Tuning a nanobody against a cyanobacterial DUF488 protein

The starting design was a 115-residue nanobody that sat against a helical face of its target, a DUF488 domain-containing protein from Cyanobacteriota. Nothing was tested at the bench: all structures and effects on binding were computed.

Target sequence: MPDLATSESKTVLTFGYGNRKNYDAFLSCLREFSVTCVVDVRLKPRAWSRMWYGDALQKLCTSENIQYVSKSSLGNLSGSSHWIPPEPEAAKQTLCEVAEMLETGNILLLCAEMDFSRCHRVEVASKLQELTSASVKHLK

Starting nanobody: QVQLQESGGGLVQAGGSLRLSCAVSGIIFSSYFFYWYRQAPGKQRELVAIISTRGIRIYADSAKGRFTISRDNTKNTVYLQMDNLKPEDTAVYYCNARRDGAEYWGQGTQVTVSS

Here is the predicted structure of the unmutated complex.
Amino acid sequence: MPDLATSESKTVLTFGYGNRKNYDAFLSCLREFSVTCVVDVRLKPRAWSRMWYGDALQKLCTSENIQYVSKSSLGNLSGSSHWIPPEPEAAKQTLCEVAEMLETGNILLLCAEMDFSRCHRVEVASKLQELTSASVKHLK
Amino acid sequence: QVQLQESGGGLVQAGGSLRLSCAVSGIIFSSYFFYWYRQAPGKQRELVAIISTRGIRIYADSAKGRFTISRDNTKNTVYLQMDNLKPEDTAVYYCNARRDGAEYWGQGTQVTVSS
């Protein structure tokens, strides 16, 4: 039974915006790695600064011909790097959808935390790697 | 008319295996995600496994390492291979198909695992 067609290796990138005052680092990462979809893994696509709100990111990504999606089901309730999604079954469904997107292009997981080791996005990326043959790269 | 017909359930001793089938008609099979759910008496229906249109598979924690979902696009059939069955796997198992908000359910097949 075919489970997954063999394809070119893709990359799951992770990025945290932290206290950045502009999009320079974010856009550089999107362009350097030819990201096709930004997957926002925050419980809510909001931030202290409006530049990192979901609607602002949607506009920015659209201007770069990059898809932006907010996936609240991939958010984290734990307050730590240990991933506790709000609805575990919904998280599994969304992981499957994102893994399918990854088959056709590099994706970037976006959250707030600058230090990837303190963010659940590391676990999300690890799960996507288990579901696919993708590489993982944590961006600073 | 869309039909999802589960089969392959039955009684099996703990440690045994069963293979469930879900025969599908009335939809473009290859364009749907397929799901297996299960529901034990008095409990909520719970996800068991997902298979995407591209064959990406994901499992509930209780199913990992023991169950395998698969699809055969030439036979319009979804399978659930269940190995090392435990009494807590006793439930009605349902096939479910989804695409862009469209959702269809089968009638279910009973799996009973005796200790």

Residues are numbered sequentially along each chain, without an antibody numbering scheme.

The nanobody's CDR2 loop supplied much of the contact. Its Ile58 lay against the target's Lys92, Leu95, Cys96 and Leu131, with the nanobody's Ile50 and Ile56 covering neighboring surface. Ser52 and Thr53 of the same loop hydrogen-bonded to the target's Glu100, against which the nanobody's Arg54 and Phe33 also rested. The target's Gln93 met Tyr35 of CDR1 and Arg98 of CDR3. From the framework, Leu47 made a backbone hydrogen bond to the target's Glu89 and Asp61 formed a salt bridge with the target's Lys92, while Lys64 sat near the like charges of the target's Lys92 and Lys127.

Each step made one or two substitutions in the running best, initially the starting design, and was judged against it.

1. Gly55Trp and Ile58Arg, both in CDR2, came out far behind in the prediction. Gly55 had made no lasting contact, whereas Ile58 had nestled against the target's Lys92, Leu95, Cys96 and Leu131. The variant could not be placed reliably on the target. A positive charge on a largely nonpolar patch beside a lysine was a plausible cause, but the bulky tryptophan could also have disturbed the loop. Neither substitution was kept.

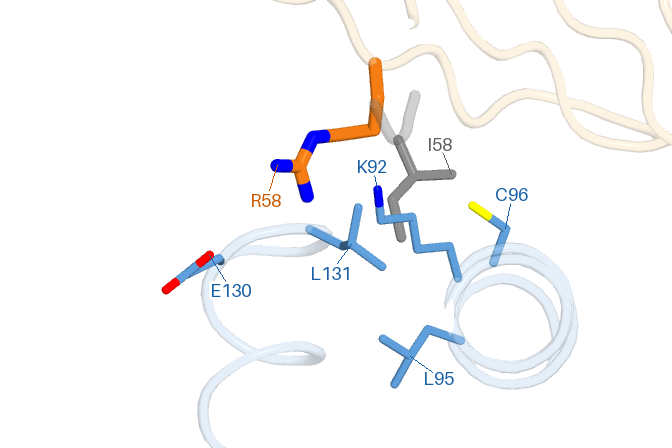
Ile58Arg, with the old side chain in gray, the new one in orange and the target's Lys92, Leu95, Cys96, Glu130 and Leu131 in blue. Dashes in these pictures mark polar contacts in a single prediction; the text follows the consensus of the predictions, so the two can differ.

2. With Gly55Ser alone, the modelled interface improved, and this became the running best. Serine made no more steady contact with the target than glycine had, but the nanobody's nearby Thr53 gained a backbone hydrogen bond to the target's Glu100. Serine allows fewer backbone conformations than glycine, so it may have helped indirectly by settling the shape of CDR2.

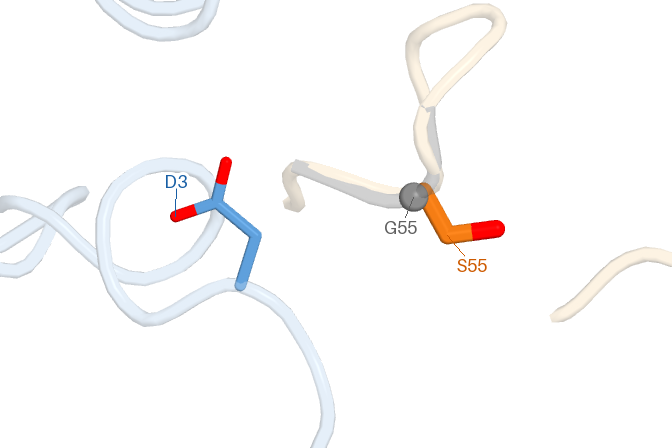
Gly55Ser, drawn with the target's Asp3.

3. Phe33Trp in CDR1 and Thr53Ser in CDR2 together finished about level by the score. Phenylalanine had covered the target's Cys96, Glu97 and Glu100, and the larger indole reached Gln93 as well. Ser53, however, only grazed the target's Glu100, where threonine had made hydrogen bonds. Around the target's Gln93, the nanobody's Tyr35 gained a hydrogen bond while its Tyr37 and Arg98 lost theirs. Gains and losses seemed to cancel, and the running best stood.

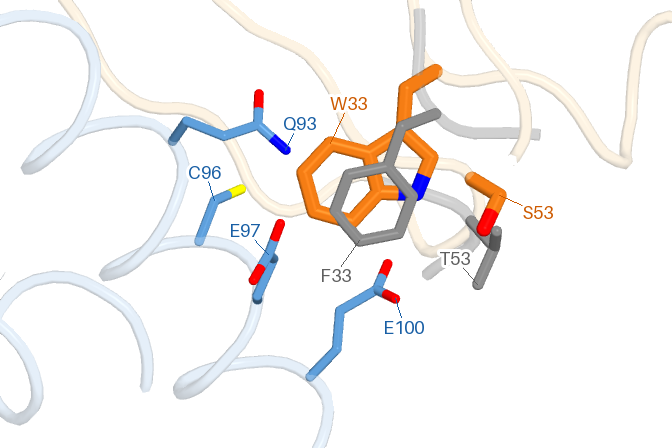
Phe33Trp and Thr53Ser with the target's Gln93, Cys96, Glu97 and Glu100.

4. Arg54Trp with Ile58Tyr underperformed badly in silico and was discarded. Arg54 had lain along the target's Glu100 and Glu103, with a backbone hydrogen bond to the former, and Ile58 had occupied the patch around the target's Leu95 and Leu131. With both replaced by aromatics, no dependable binding pose emerged. Tyrosine may have been too large for that patch, or the acidic surface may have missed the arginine.

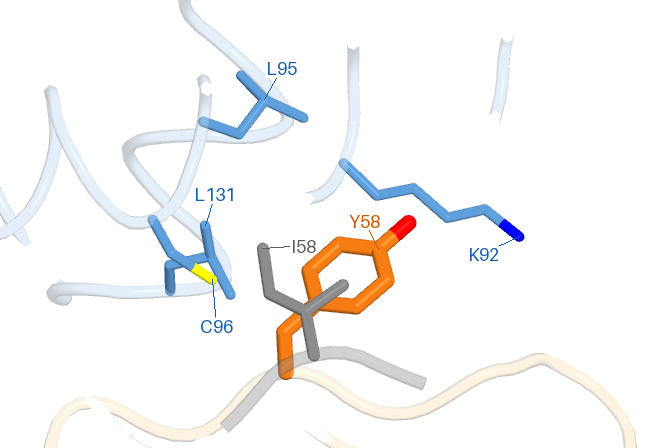
Ile58Tyr beside the target's Lys92, Leu95, Cys96 and Leu131.

5. The CDR2 pair Thr53Arg and Tyr59Asp was predicted to bind more weakly. Arg53 kept the backbone hydrogen bond to the target's Glu100 and exchanged threonine's other hydrogen bond for packing and a salt bridge. The nanobody's Arg54 also gained a salt bridge, to the target's Glu103. Position 59 merely brushed the target's Lys92 before and after, and the nanobody's Tyr37 lost its bond to the target's Gln93. Exposed salt bridges often repay little of the cost of shedding water, which might be why the new ones were not enough. The pair was dropped.

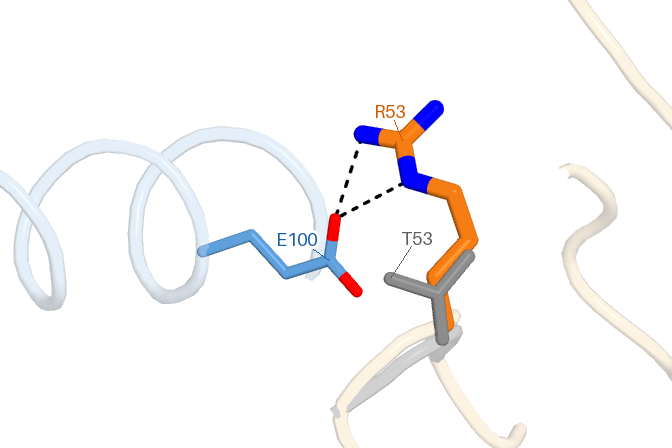
Thr53Arg next to the target's Glu100.

6. Ile58Ser, made on its own, was inferior by the score and was not kept. Where isoleucine had pressed against the target's Lys92, Leu95, Cys96 and Leu131, serine lost Leu95 and scarcely reached the others. The nanobody also gave up the salt bridge from Asp61 to the target's Lys92 and the hydrogen bond from Tyr37 to the target's Gln93. A small polar side chain presumably left this greasy patch poorly covered.

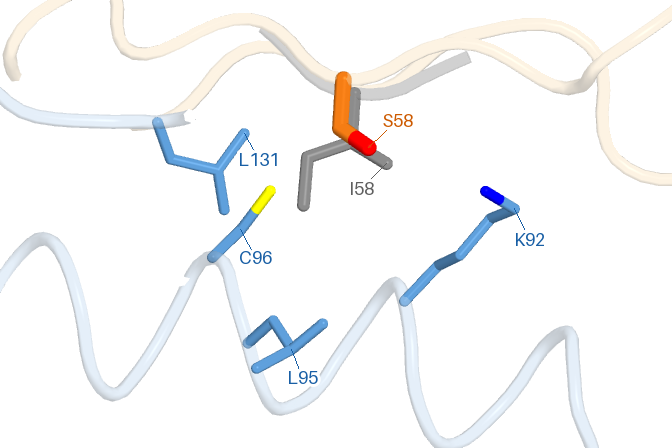
Ile58Ser facing the target's Lys92, Leu95, Cys96 and Leu131.

7. Ser52Thr and Ile58Leu came out ahead in the prediction, and both entered the running best. Thr52 preserved serine's hydrogen bond to the target's Glu100 and, carrying an extra methyl group, added packing against Cys96 and Glu100. Leu58 held on to the target's Lys92, Cys96 and Leu131, though not Leu95. The nanobody's Tyr37 and Ile50 lost contact with the target's Gln93, and its Asp61 lost the salt bridge. A snugger fit around the target's Cys96 may have outweighed those losses, but this step could not divide the credit.

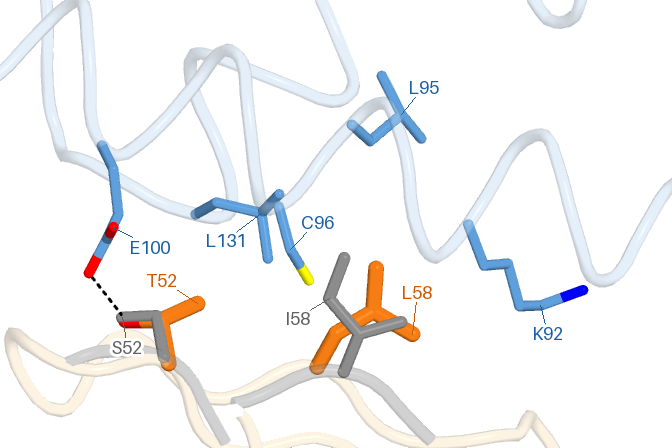
Ser52Thr and Ile58Leu with the target's Lys92, Leu95, Cys96, Glu100 and Leu131.

8. Under Phe33Met and Arg54Asn, the modelled interface deteriorated sharply. Phe33 had presented a flat ring to the target's Cys96, Glu97 and Glu100, and Arg54 had stretched along the target's Glu100 and Glu103. The variant had no trustworthy pose. Trading a rigid ring for a flexible chain, or a long cation for a short neutral amide, could each have loosened the hold around that acidic surface. Both were set aside.

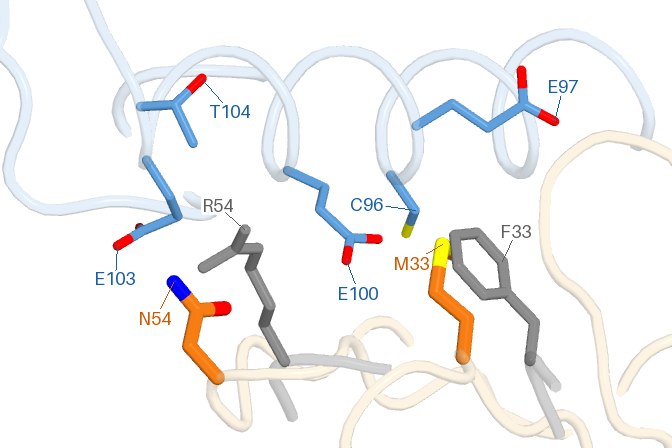
Phe33Met and Arg54Asn near the target's Cys96, Glu97, Glu100, Glu103 and Thr104.

9. Leu58Ile, a return to the starting residue, was far inferior by the score, so leucine stayed. Isoleucine touched the target's Lys92, Cys96 and Leu131 as leucine had, and even regained Leu95, while the nanobody's Ile50 recovered the target's Gln93. Further along CDR2, though, Thr53 lost its backbone hydrogen bond to the target's Glu100, and Ile56 no longer leaned on that glutamate. Isoleucine branches closer to the backbone and, with Thr52 present, may have shifted the loop. The contacts only partly explained so large a drop.

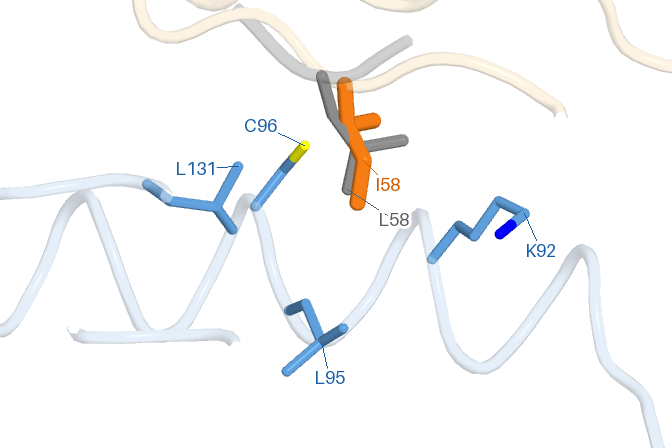
Leu58Ile against the target's Lys92, Leu95, Cys96 and Leu131.

10. Arg98Phe in CDR3 underperformed in silico and was left behind. Arginine had hydrogen-bonded to the target's Gln93, whereas phenylalanine made only glancing contact with the target's Gln93 and Glu97. The ring had no polar group to offer these residues and apparently found too little packing to compensate.

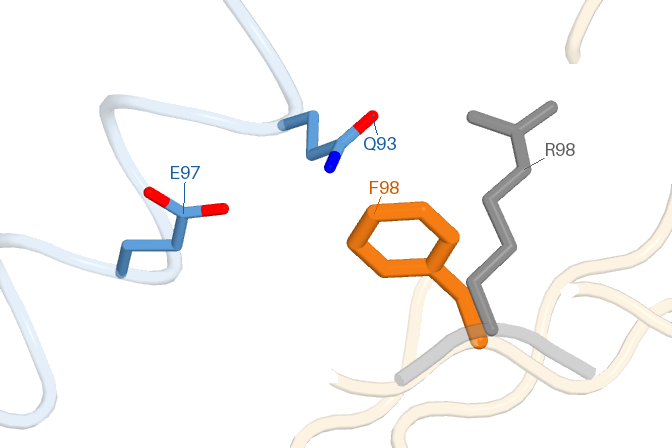
Arg98Phe with the target's Gln93 and Glu97.

11. Phe33Met combined with Thr52Lys was predicted to bind much more weakly, and the running best was unchanged. Both original residues had rested on the target's Cys96 and Glu100, with Thr52 also hydrogen-bonding to the glutamate. No convincing pose remained. Lysine might complement that charge, but it was probably too long for threonine's close-fitting spot. Phe33Met had now appeared in two heavy losses, although never alone, so its share was uncertain.

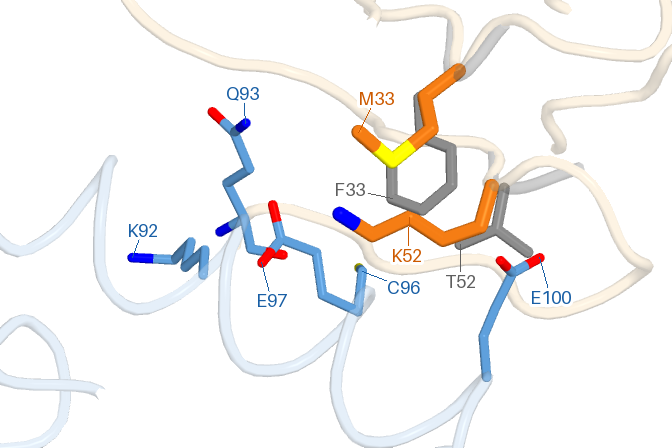
Thr52Lys and Phe33Met, laid onto the earlier design's pose, with the target's Lys92, Gln93, Cys96, Glu97 and Glu100.

12. Arg98Gly came out behind in the prediction and was not adopted. The hydrogen bond to the target's Gln93 disappeared, and glycine put no steady contact in its place. Since both a large ring and the absence of a side chain had fallen short here, arginine's polar reach looked more useful than bulk alone.

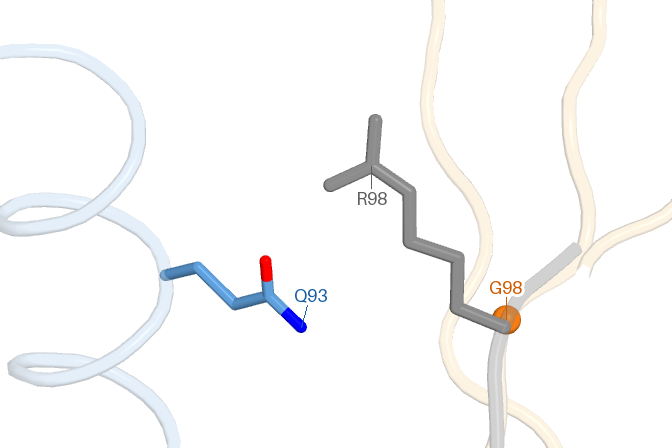
Arg98Gly opposite the target's Gln93.

13. Phe33Trp and Thr53Ser, now made alongside Thr52 and Leu58, outperformed the running best in silico and were carried forward. Tryptophan again added the target's Gln93 to phenylalanine's contacts with Cys96, Glu97 and Glu100. Ser53 lacked threonine's backbone bond but, unlike in step 3, kept a hydrogen bond to the target's Glu100. The nanobody's Leu58 reached the target's Leu95 and its Lys64 formed a salt bridge with the target's Glu130, although its Arg98 let go of the target's Gln93. The substitutions from step 7 may have seated the loop so that a previously neutral pair could pay off.

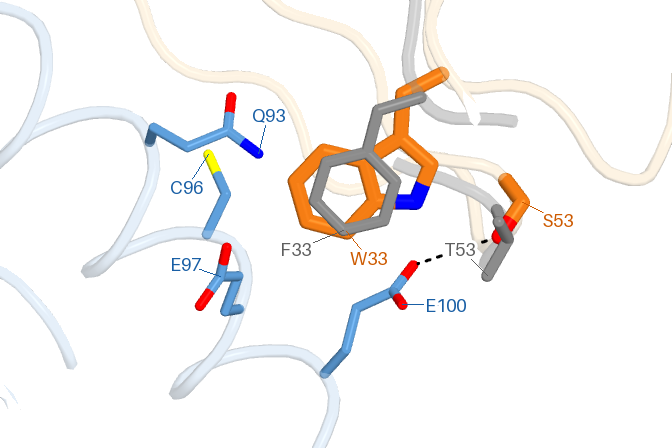
Phe33Trp and Thr53Ser shown against the target's Gln93, Cys96, Glu97 and Glu100.

14. When Leu58Ile was made in this new background, the modelled interface deteriorated severely. Leucine had been in contact with the target's Lys92, Leu95, Cys96 and Leu131, but with isoleucine the nanobody could not be positioned with any certainty. As in step 9, side-chain shape seemed to matter, since the two residues are isomers. Leucine was retained.

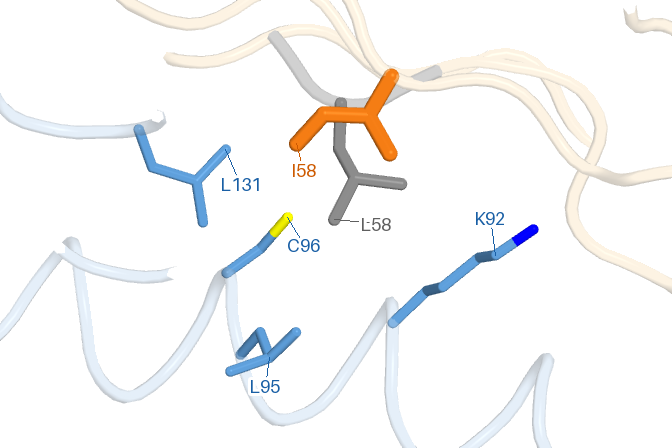
Leu58Ile beside the target's Lys92, Leu95, Cys96 and Leu131.

15. Arg99Lys and Asp100Gly in the nanobody's CDR3 fell far behind in the prediction and were not kept. Neither original residue had touched the target consistently, yet the variant had no reliable pose. Contacts did not explain this; one possibility was that the original residues supported the loop's conformation.

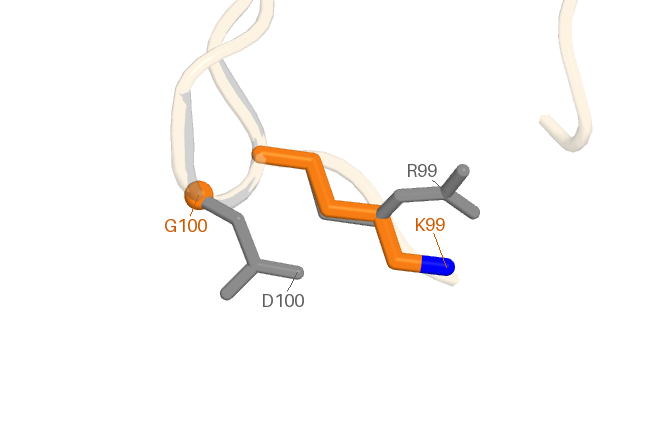
Arg99Lys and Asp100Gly, laid onto the earlier design's pose, with no target residue close enough to be drawn.

The best design overall came from step 13 and carried Phe33Trp, Ser52Thr, Thr53Ser, Gly55Ser and Ile58Leu. It was far superior to the starting design by the score, and its interface was predicted with confidence.

Final nanobody: QVQLQESGGGLVQAGGSLRLSCAVSGIIFSSYWFYWYRQAPGKQRELVAIITSRSIRLYADSAKGRFTISRDNTKNTVYLQMDNLKPEDTAVYYCNARRDGAEYWGQGTQVTVSS

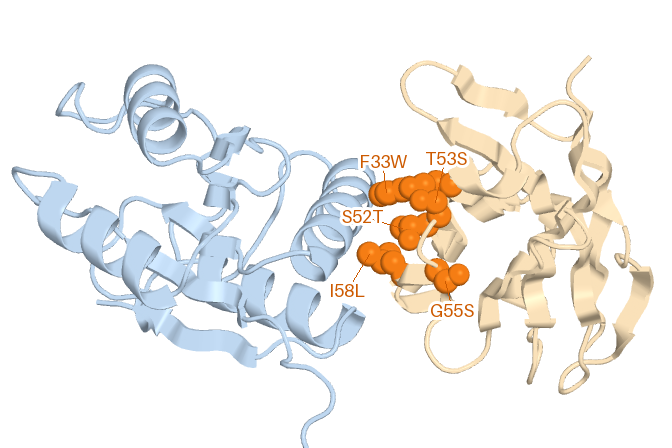
The whole final complex, with the target in pale blue, the nanobody in pale orange and the side chains that differ from the start as orange spheres.

The predictions favored a binder that covered a nonpolar patch and held the acidic residue beside it. For the target's Lys92, Leu95, Cys96 and Leu131, they preferred leucine at nanobody position 58, with Ile50 alongside. For the target's Glu100, they favored small hydroxyl-bearing residues at nanobody positions 52 and 53, flanked by Arg54 and Ile56, with serine rather than glycine at 55. An aromatic at nanobody position 33, tryptophan in the best design, spanned the target's helix from Gln93 to Glu100. The nanobody's Tyr35, Leu47 and Lys64 added polar links to the target's Gln93, Glu89 and Glu130, respectively. Arginine was preferred at nanobody position 98, even though its hydrogen bond was absent from the final model.

On the nanobody, the predictions argued against serine at 58, against isoleucine there once Thr52 was present, and against phenylalanine or glycine at 98. Tested only in pairs, and so less certain, were the warnings against arginine or tyrosine at 58, long cations at 52 or 53, methionine at 33, replacing Arg54, and altering CDR3 positions 99 and 100. A close fit of CDR2 appeared to count for more than extra salt bridges.